Interviewer: The target is a DUF1484 family protein from Hyphomicrobiales, with this sequence: MHTQEFEDHLNSIDHSNGEIEDILDVLIVIRQEAEPEQSRALNGACVTLLYLARERLRNAGAKLDELRAAA

The starting minibinder is: MKKEEKKKLTKKIRKIGIEFLAAILNAQGKEEAEEIEKEAEKKFEELKDDEDVKEAKKKVKKVIESYIKNGEPSPKDIKELLEYLKELAKQ

The predicted pose of the binder on its target:
Amino acid sequence: MHTQEFEDHLNSIDHSNGEIEDILDVLIVIRQEAEPEQSRALNGACVTLLYLARERLRNAGAKLDELRAAA
Amino acid sequence: MKKEEKKKLTKKIRKIGIEFLAAILNAQGKEEAEEIEKEAEKKFEELKDDEDVKEAKKKVKKVIESYIKNGEPSPKDIKELLEYLKELAKQ
Repeated sequence: MHTQEFEDHLNSIDHSNGEIEDILDVLIVIRQEAEPEQSRALNGACVTLLYLARERLRNAGAKLDELRAAA
Repeated sequence: MKKEEKKKLTKKIRKIGIEFLAAILNAQGKEEAEEIEKEAEKKFEELKDDEDVKEAKKKVKKVIESYIKNGEPSPKDIKELLEYLKELAKQ
């Protein structure tokens, strides 16, 4: 495996993890600040955020799998 | 501006910001996102000319424009919007 390709994969994983952290921070704020009358709309928004986080997790996992295969 | 008047404006700003964040996160494609942006513009224009109104509008538009451009909202943009709205509540 080329050194640059290895570093690009690590940076991609790090980026995905950063975005997951951002999404989790957003979910925490929503749960802390939501008013009762906003609950239905925010439930849908939270589901979307969870899908976005899972997508990032799966992308990071795929990059990790590629690194392991190249070892 | 009087303290009570600013508190009322701040509550409106936070409500509108969260409303349009929820709307864009529930949106089903670019056409709906464009309609949401038009509605957001109207809602913010109804508010008093105020620096917090301008800043909230800017951050809401950034989230929506990212969706329109990239097909999904940017987690960083969403976080910046919510952190701003949270800071407004502390005033």

All structures and effects described here come from computation, with none measured by experiment.

What happens when the binder's Pro75 is changed to Trp?

Designer: That mutation is expected to reduce affinity. Pro75, in the binder's fourth helix, rests against target Glu19 and Ile23. With tryptophan there, the binder cannot be placed reliably on the target, so I can only infer that the large ring fits poorly where compact proline sits. The starting sequence remains our working design.

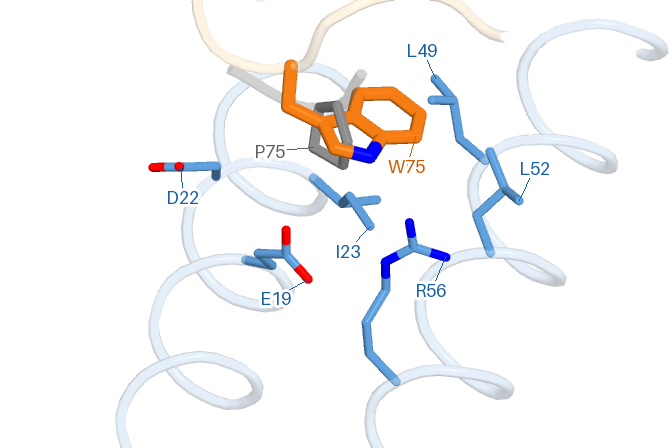
Binder Pro75 to Trp near target Glu19 and Ile23, with the old side chain in gray, the new one in orange and target residues in blue. The close-ups each come from a single predicted structure, whose polar contacts are dashed; the description keeps to bonds found in a majority of the models.

Interviewer: What about Leu25 to Met, in the binder's first helix?

Designer: Predicted affinity is essentially unchanged. Methionine lies against target Ala45, Thr48 and Leu49 just as leucine does, which suggests that a flexible hydrophobic chain can substitute. The backbone hydrogen bond from position 25 to Thr48 disappears, while binder Asn26 gains a bond to that threonine and binder Lys79 reaches target Val26. The working design keeps leucine.

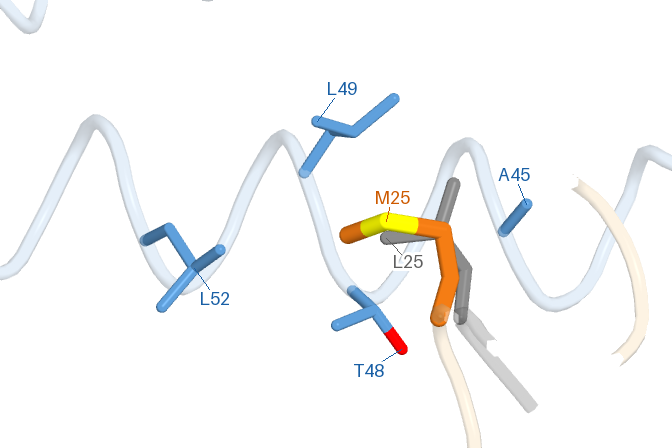
Binder Leu25 to Met, with target Ala45, Thr48, Leu49 and Leu52.

Interviewer: And Leu25 to Glu?

Designer: A large drop in affinity is expected, and the mutation is set aside. No dependable binding arrangement emerges for this mutant. Leucine covers a mostly nonpolar patch, and burying a carboxylate there would probably strip away its water with little in return.

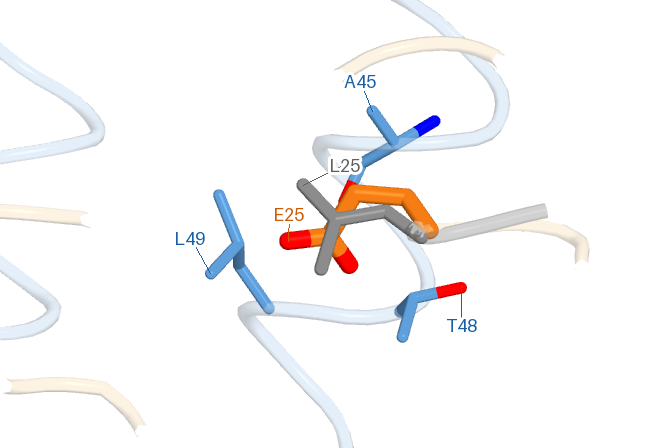
The Leu25 to Glu mutant laid onto the working design's pose, beside target Ala45, Thr48 and Leu49.

Interviewer: How does Lys86 to Leu, in the binder's fourth helix, fare?

Designer: It is expected to leave affinity about where it is. Lysine only grazes target Gln32 and Glu33, whereas leucine settles against Val29 and Glu33, and binder Lys79 gains contact with target Val26. However, binder Arg14 loses its salt bridge to target Glu33. The gains and the loss may cancel, and Lys86 stays.

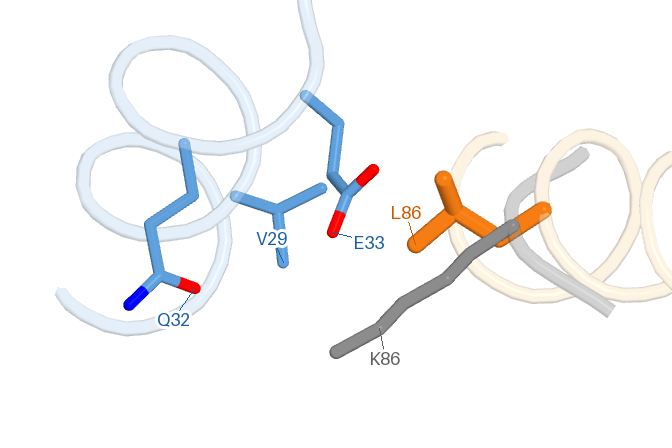
Binder Lys86 to Leu, facing target Val29, Gln32 and Glu33.

Interviewer: Back in the first helix, what does Leu25 to Ser do?

Designer: Serine is expected to reduce affinity, so it is not kept. The mutant's position on the target is too uncertain to describe its contacts. A small polar side chain presumably cannot cover the surface that leucine occupies across target Ala45, Thr48 and Leu49.

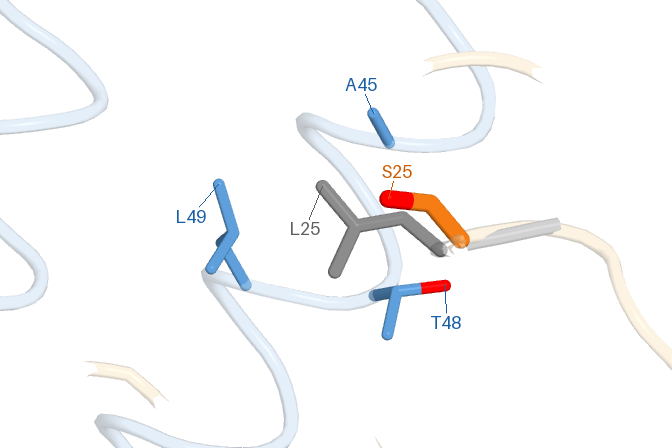
Binder Leu25 to Ser, next to target Ala45, Thr48 and Leu49.

Interviewer: What comes of Lys86 to Arg?

Designer: No appreciable change in affinity is predicted. Arginine turns lysine's glancing contact into packing and a salt bridge with target Glu33. Such a pair may add little when water competes for both charges. With neither leucine nor arginine offering an advantage, the working design retains lysine.

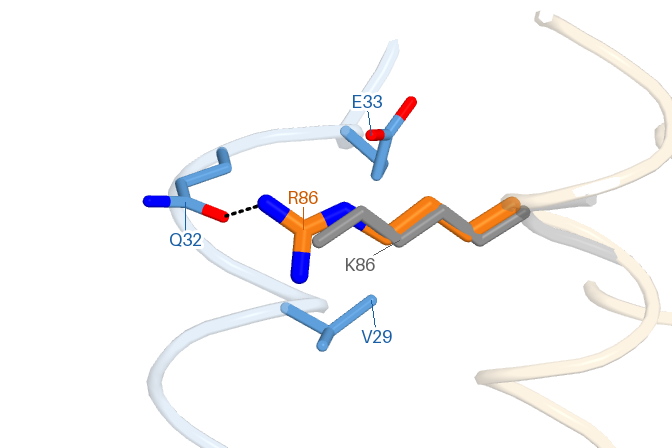
Binder Lys86 to Arg, with target Val29, Gln32 and Glu33.

Interviewer: What is the effect of Glu72 to Ala, in a binder loop?

Designer: Affinity is expected to fall. Glu72 forms a salt bridge with target Arg56, though it also lies near the like charge of target Glu55. Alanine makes no lasting contact with the target, so the result suggests that the attraction outweighs the repulsion. Glutamate stays.

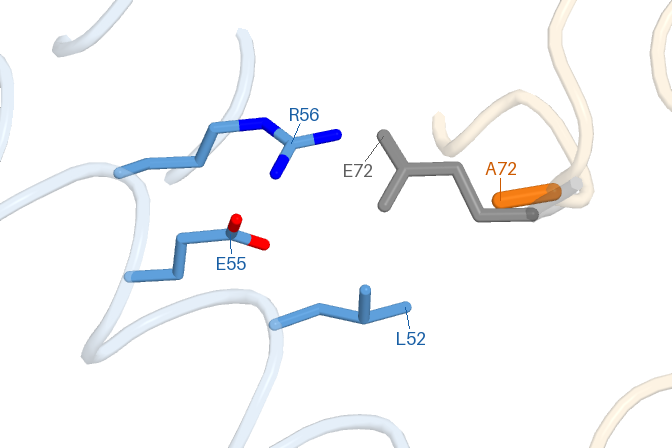
Binder Glu72 to Ala, near target Leu52, Glu55 and Arg56.

Interviewer: And Pro75 to Tyr?

Designer: This mutant is expected to have reduced affinity and is dropped. Tyrosine keeps proline's contact with target Ile23, gives up Glu19, and reaches Leu49, Leu52 and Arg56. Elsewhere, binder Leu25 loses its backbone hydrogen bond to target Thr48, and binder Asn26 comes off target Gly44. The ring may disturb the wider fit, at a cost that is not repaid even though binder Glu72 no longer sits near target Glu55.

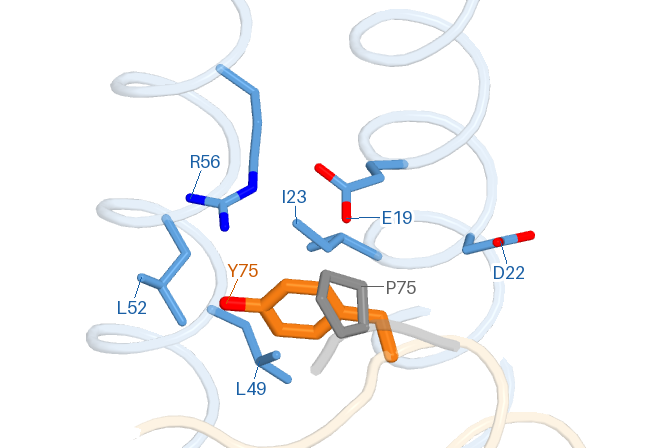
Binder Pro75 to Tyr, among target Glu19, Ile23, Leu49, Leu52 and Arg56.

Interviewer: What about the binder's own Glu19 to Asp, in the first helix?

Designer: That is expected to enhance affinity, and the mutant becomes the working design. Neither residue holds a steady contact with the target in this comparison. Binder Lys79 gains packing against target Val26 and binder Lys86 against target Glu33, while binder Asn26 loses it with target Gly44. These scattered shifts do not clearly explain the benefit.

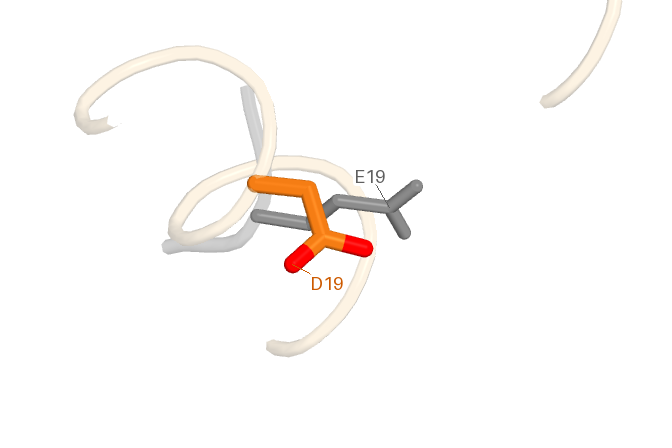
Binder Glu19 to Asp, with no target residue close enough to be drawn.

Interviewer: With Asp19 in place, how does Glu72 to Asp compare?

Designer: The expectation is reduced affinity, so Glu72 remains. Aspartate preserves the salt bridge to target Arg56 and is no longer close to target Glu55, so the contacts do not account for the loss. Glutamate's extra reach might allow a better geometry.

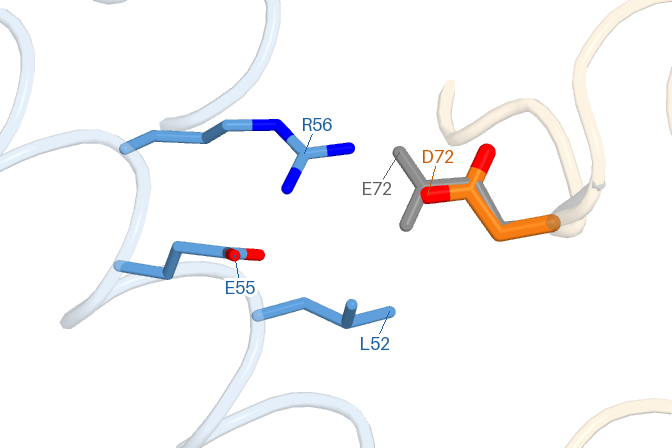
Binder Glu72 to Asp, beside target Leu52, Glu55 and Arg56.

Interviewer: What does Pro75 to Asn give?

Designer: It is expected to reduce affinity sharply. Proline's packing against target Glu19 and Ile23 gives way to a faint touch on Asp22, and binder Lys79 stops packing against target Asp22 and Val26. Since tryptophan and tyrosine also fall short, proline's compact, rigid ring may both fit the surface and help position the fourth helix. It stays.

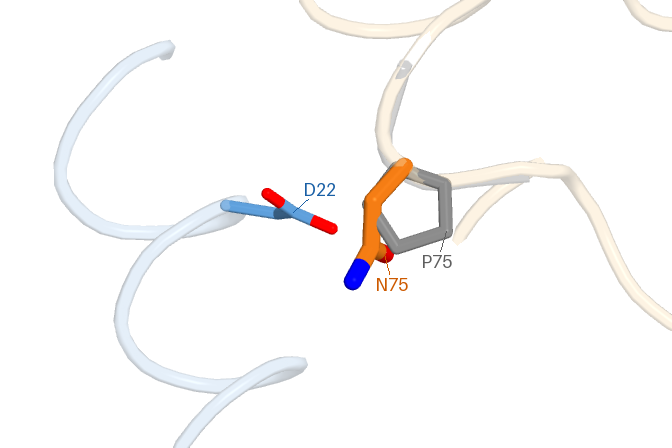
Binder Pro75 to Asn near target Asp22, with the earlier binder laid onto the mutant's pose.

Interviewer: And Asn26 to Phe, in the binder's first helix?

Designer: Much lower affinity is expected, and asparagine is retained. In the working design, Asn26 hydrogen bonds to target Thr48, while the mutant has no trustworthy modelled placement. A phenyl ring cannot supply that bond, and it is probably too bulky to sit so near the target helix.

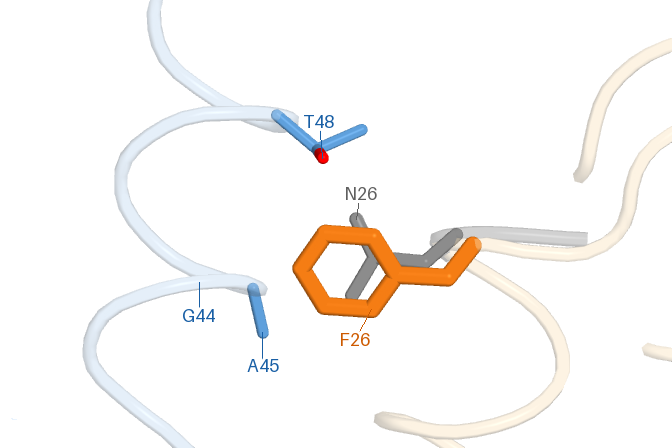
The Asn26 to Phe mutant laid onto the working design's pose, by target Gly44, Ala45 and Thr48.

Interviewer: How about Leu25 to His?

Designer: Histidine is expected to reduce affinity greatly, so leucine stays. Leucine nestles against target Ala45, Thr48 and Leu49, but how this mutant would dock is unclear. A rigid, polar ring seems a poor match for that patch in both shape and chemistry.

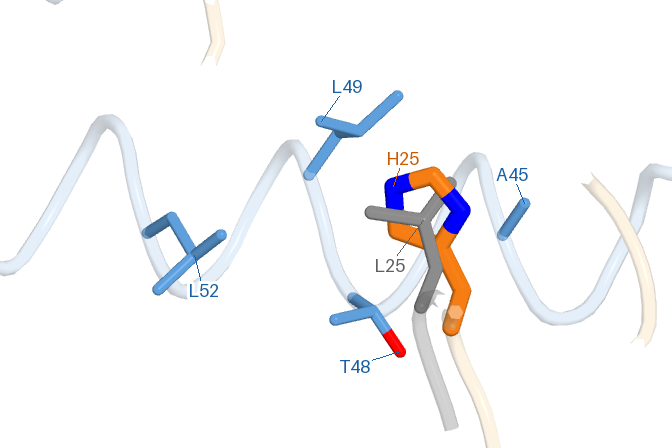
Binder Leu25 to His, facing target Ala45, Thr48, Leu49 and Leu52.

Interviewer: And Leu25 to Thr?

Designer: Predicted affinity goes down, and the working design is unchanged. Threonine holds on to target Ala45 but no longer reaches Thr48 or Leu49, and binder Ala22 loses its packing against target Ala41. The side chain appears too short to span the patch.

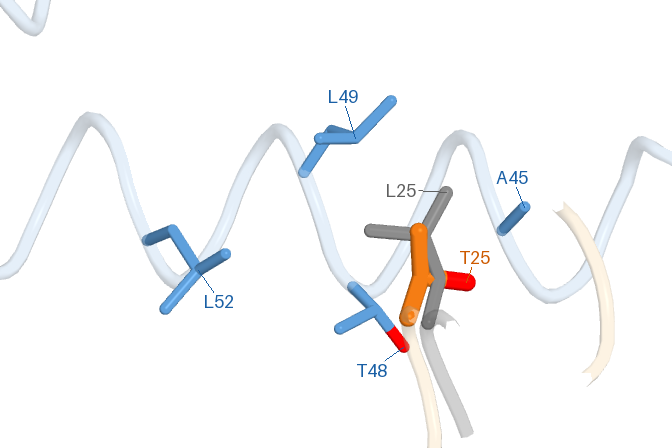
Binder Leu25 to Thr, with target Ala45, Thr48, Leu49 and Leu52.

Interviewer: What happens with Ile78 to Met, in the binder's fourth helix?

Designer: This one is expected to enhance affinity greatly, and it joins Asp19 in the working design. Isoleucine leans on target Val26, whereas methionine reaches target Leu49. In the first helix, binder Ile18 gains contact with target Glu33 and binder Leu21 with target Ile30, although binder Lys79 leaves target Val26. The longer, unbranched chain may let both helices settle more comfortably.

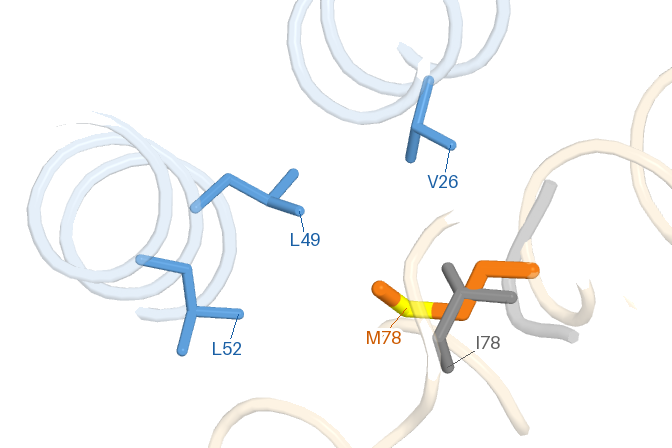
Binder Ile78 to Met, near target Val26, Leu49 and Leu52.

Interviewer: From there, what does the binder's Ala22 to Ile do?

Designer: Affinity is expected to rise, so Ile22 is carried forward. Alanine, in the first helix, only brushes target Ala41, Leu42 and Ala45, while isoleucine packs against Ala41, plausibly filling spare room. Some contacts lapse: binder Ile18 with target Gln38, binder Leu21 with target Ile30, and binder Met78 with target Leu49. The contacts therefore explain the gain only in part.

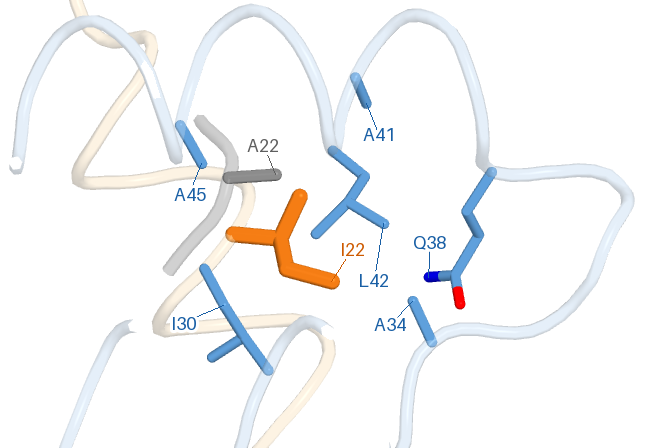
Binder Ala22 to Ile, among target Gln38, Ala41, Leu42 and Ala45.

Interviewer: What is predicted for Asn26 to Lys?

Designer: A steep reduction in affinity is expected, and the mutation is not adopted. In the current working design, Asn26 hydrogen bonds to the backbone of target Ala41 and lies against Gly44. The lysine mutant yields no reliable complex. As with phenylalanine, a larger side chain probably cannot reproduce the close approach of a short, neutral amide.

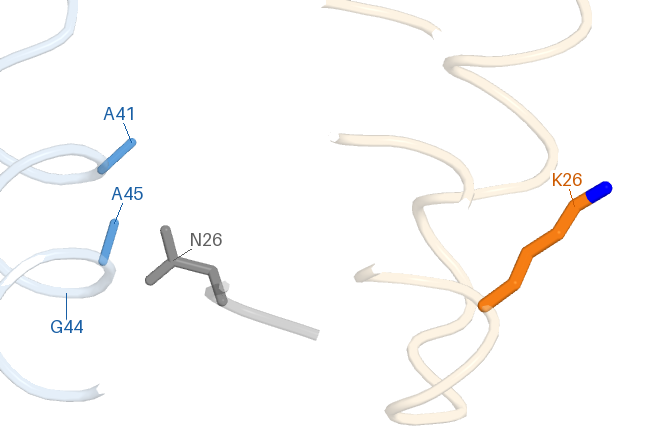
The Asn26 to Lys mutant laid onto the working design's pose, by target Ala41, Gly44 and Ala45.

Interviewer: And Leu25 to Ile?

Designer: It is expected to reduce affinity substantially, so leucine is kept. Isoleucine still touches target Ala45, Thr48 and Leu49, but the backbone hydrogen bond to Thr48 is gone. Binder Asn26 gains packing and a hydrogen bond with target Ala45, while binder Glu72 loses contact with target Leu52. Methionine loses the same Thr48 bond without penalty, so branching next to the backbone is a likelier cause, perhaps straining the helix or its fit.

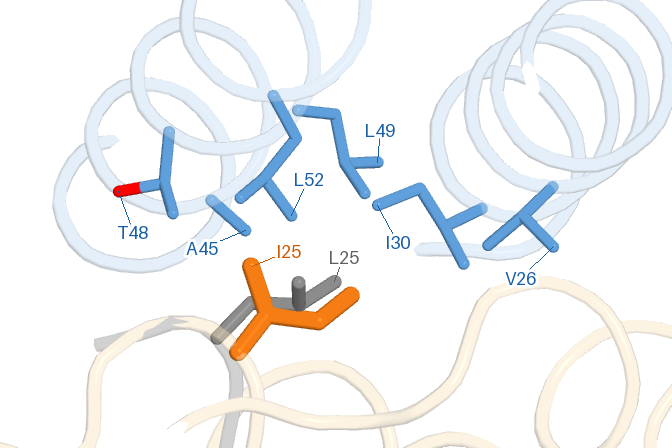
Binder Leu25 to Ile, with target Ala45, Thr48, Leu49 and Leu52.

Interviewer: Which design comes out best overall?

Designer: The one combining Glu19 to Asp, Ala22 to Ile and Ile78 to Met. Its expected affinity is far above that of the start, and its interface is modelled with confidence.

Its sequence is: MKKEEKKKLTKKIRKIGIDFLIAILNAQGKEEAEEIEKEAEKKFEELKDDEDVKEAKKKVKKVIESYIKNGEPSPKDMKELLEYLKELAKQ

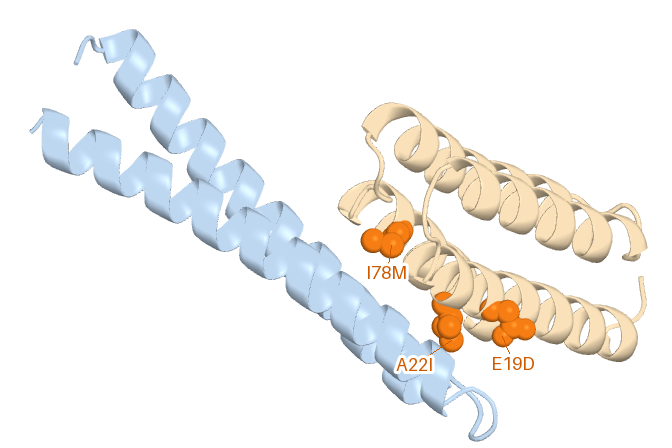
The whole final complex, with the target in pale blue, the binder in pale orange and the side chains that differ from the start as orange spheres.

Interviewer: So what does this target want from a binder?

Designer: The predictions favor well-fitted hydrophobic side chains on the binder's first and fourth helices. Position 25 suits leucine, or methionine about equally, against target Ala45, Thr48 and Leu49. Nearby, Ile22 covers target Ala41, and the small amide of Asn26 bonds to the target backbone. In the fourth helix, Pro75 fits against target Glu19 and Ile23, and Leu82 against target Val26 and Val29. Methionine is strongly preferred to isoleucine at 78, though it has no steady target contact in the final model.

Polar contacts surround that packing. Binder Glu72 pairs with target Arg56 and does better than alanine or aspartate, and binder Asp19 hydrogen bonds to target Gln38 in the final complex. Binder Arg14 pairs with target Glu33, Lys15 with target Glu35, and Lys79 with target Asp22 and Asp25, although no mutant tests those pairs directly.

The predictions argue against charged, polar or beta-branched residues at binder position 25, bulky or long ones at 26, and aromatic rings or asparagine in place of Pro75. Extra contacts at position 86 bring no clear benefit, so a new contact is best judged by what happens to the whole interface.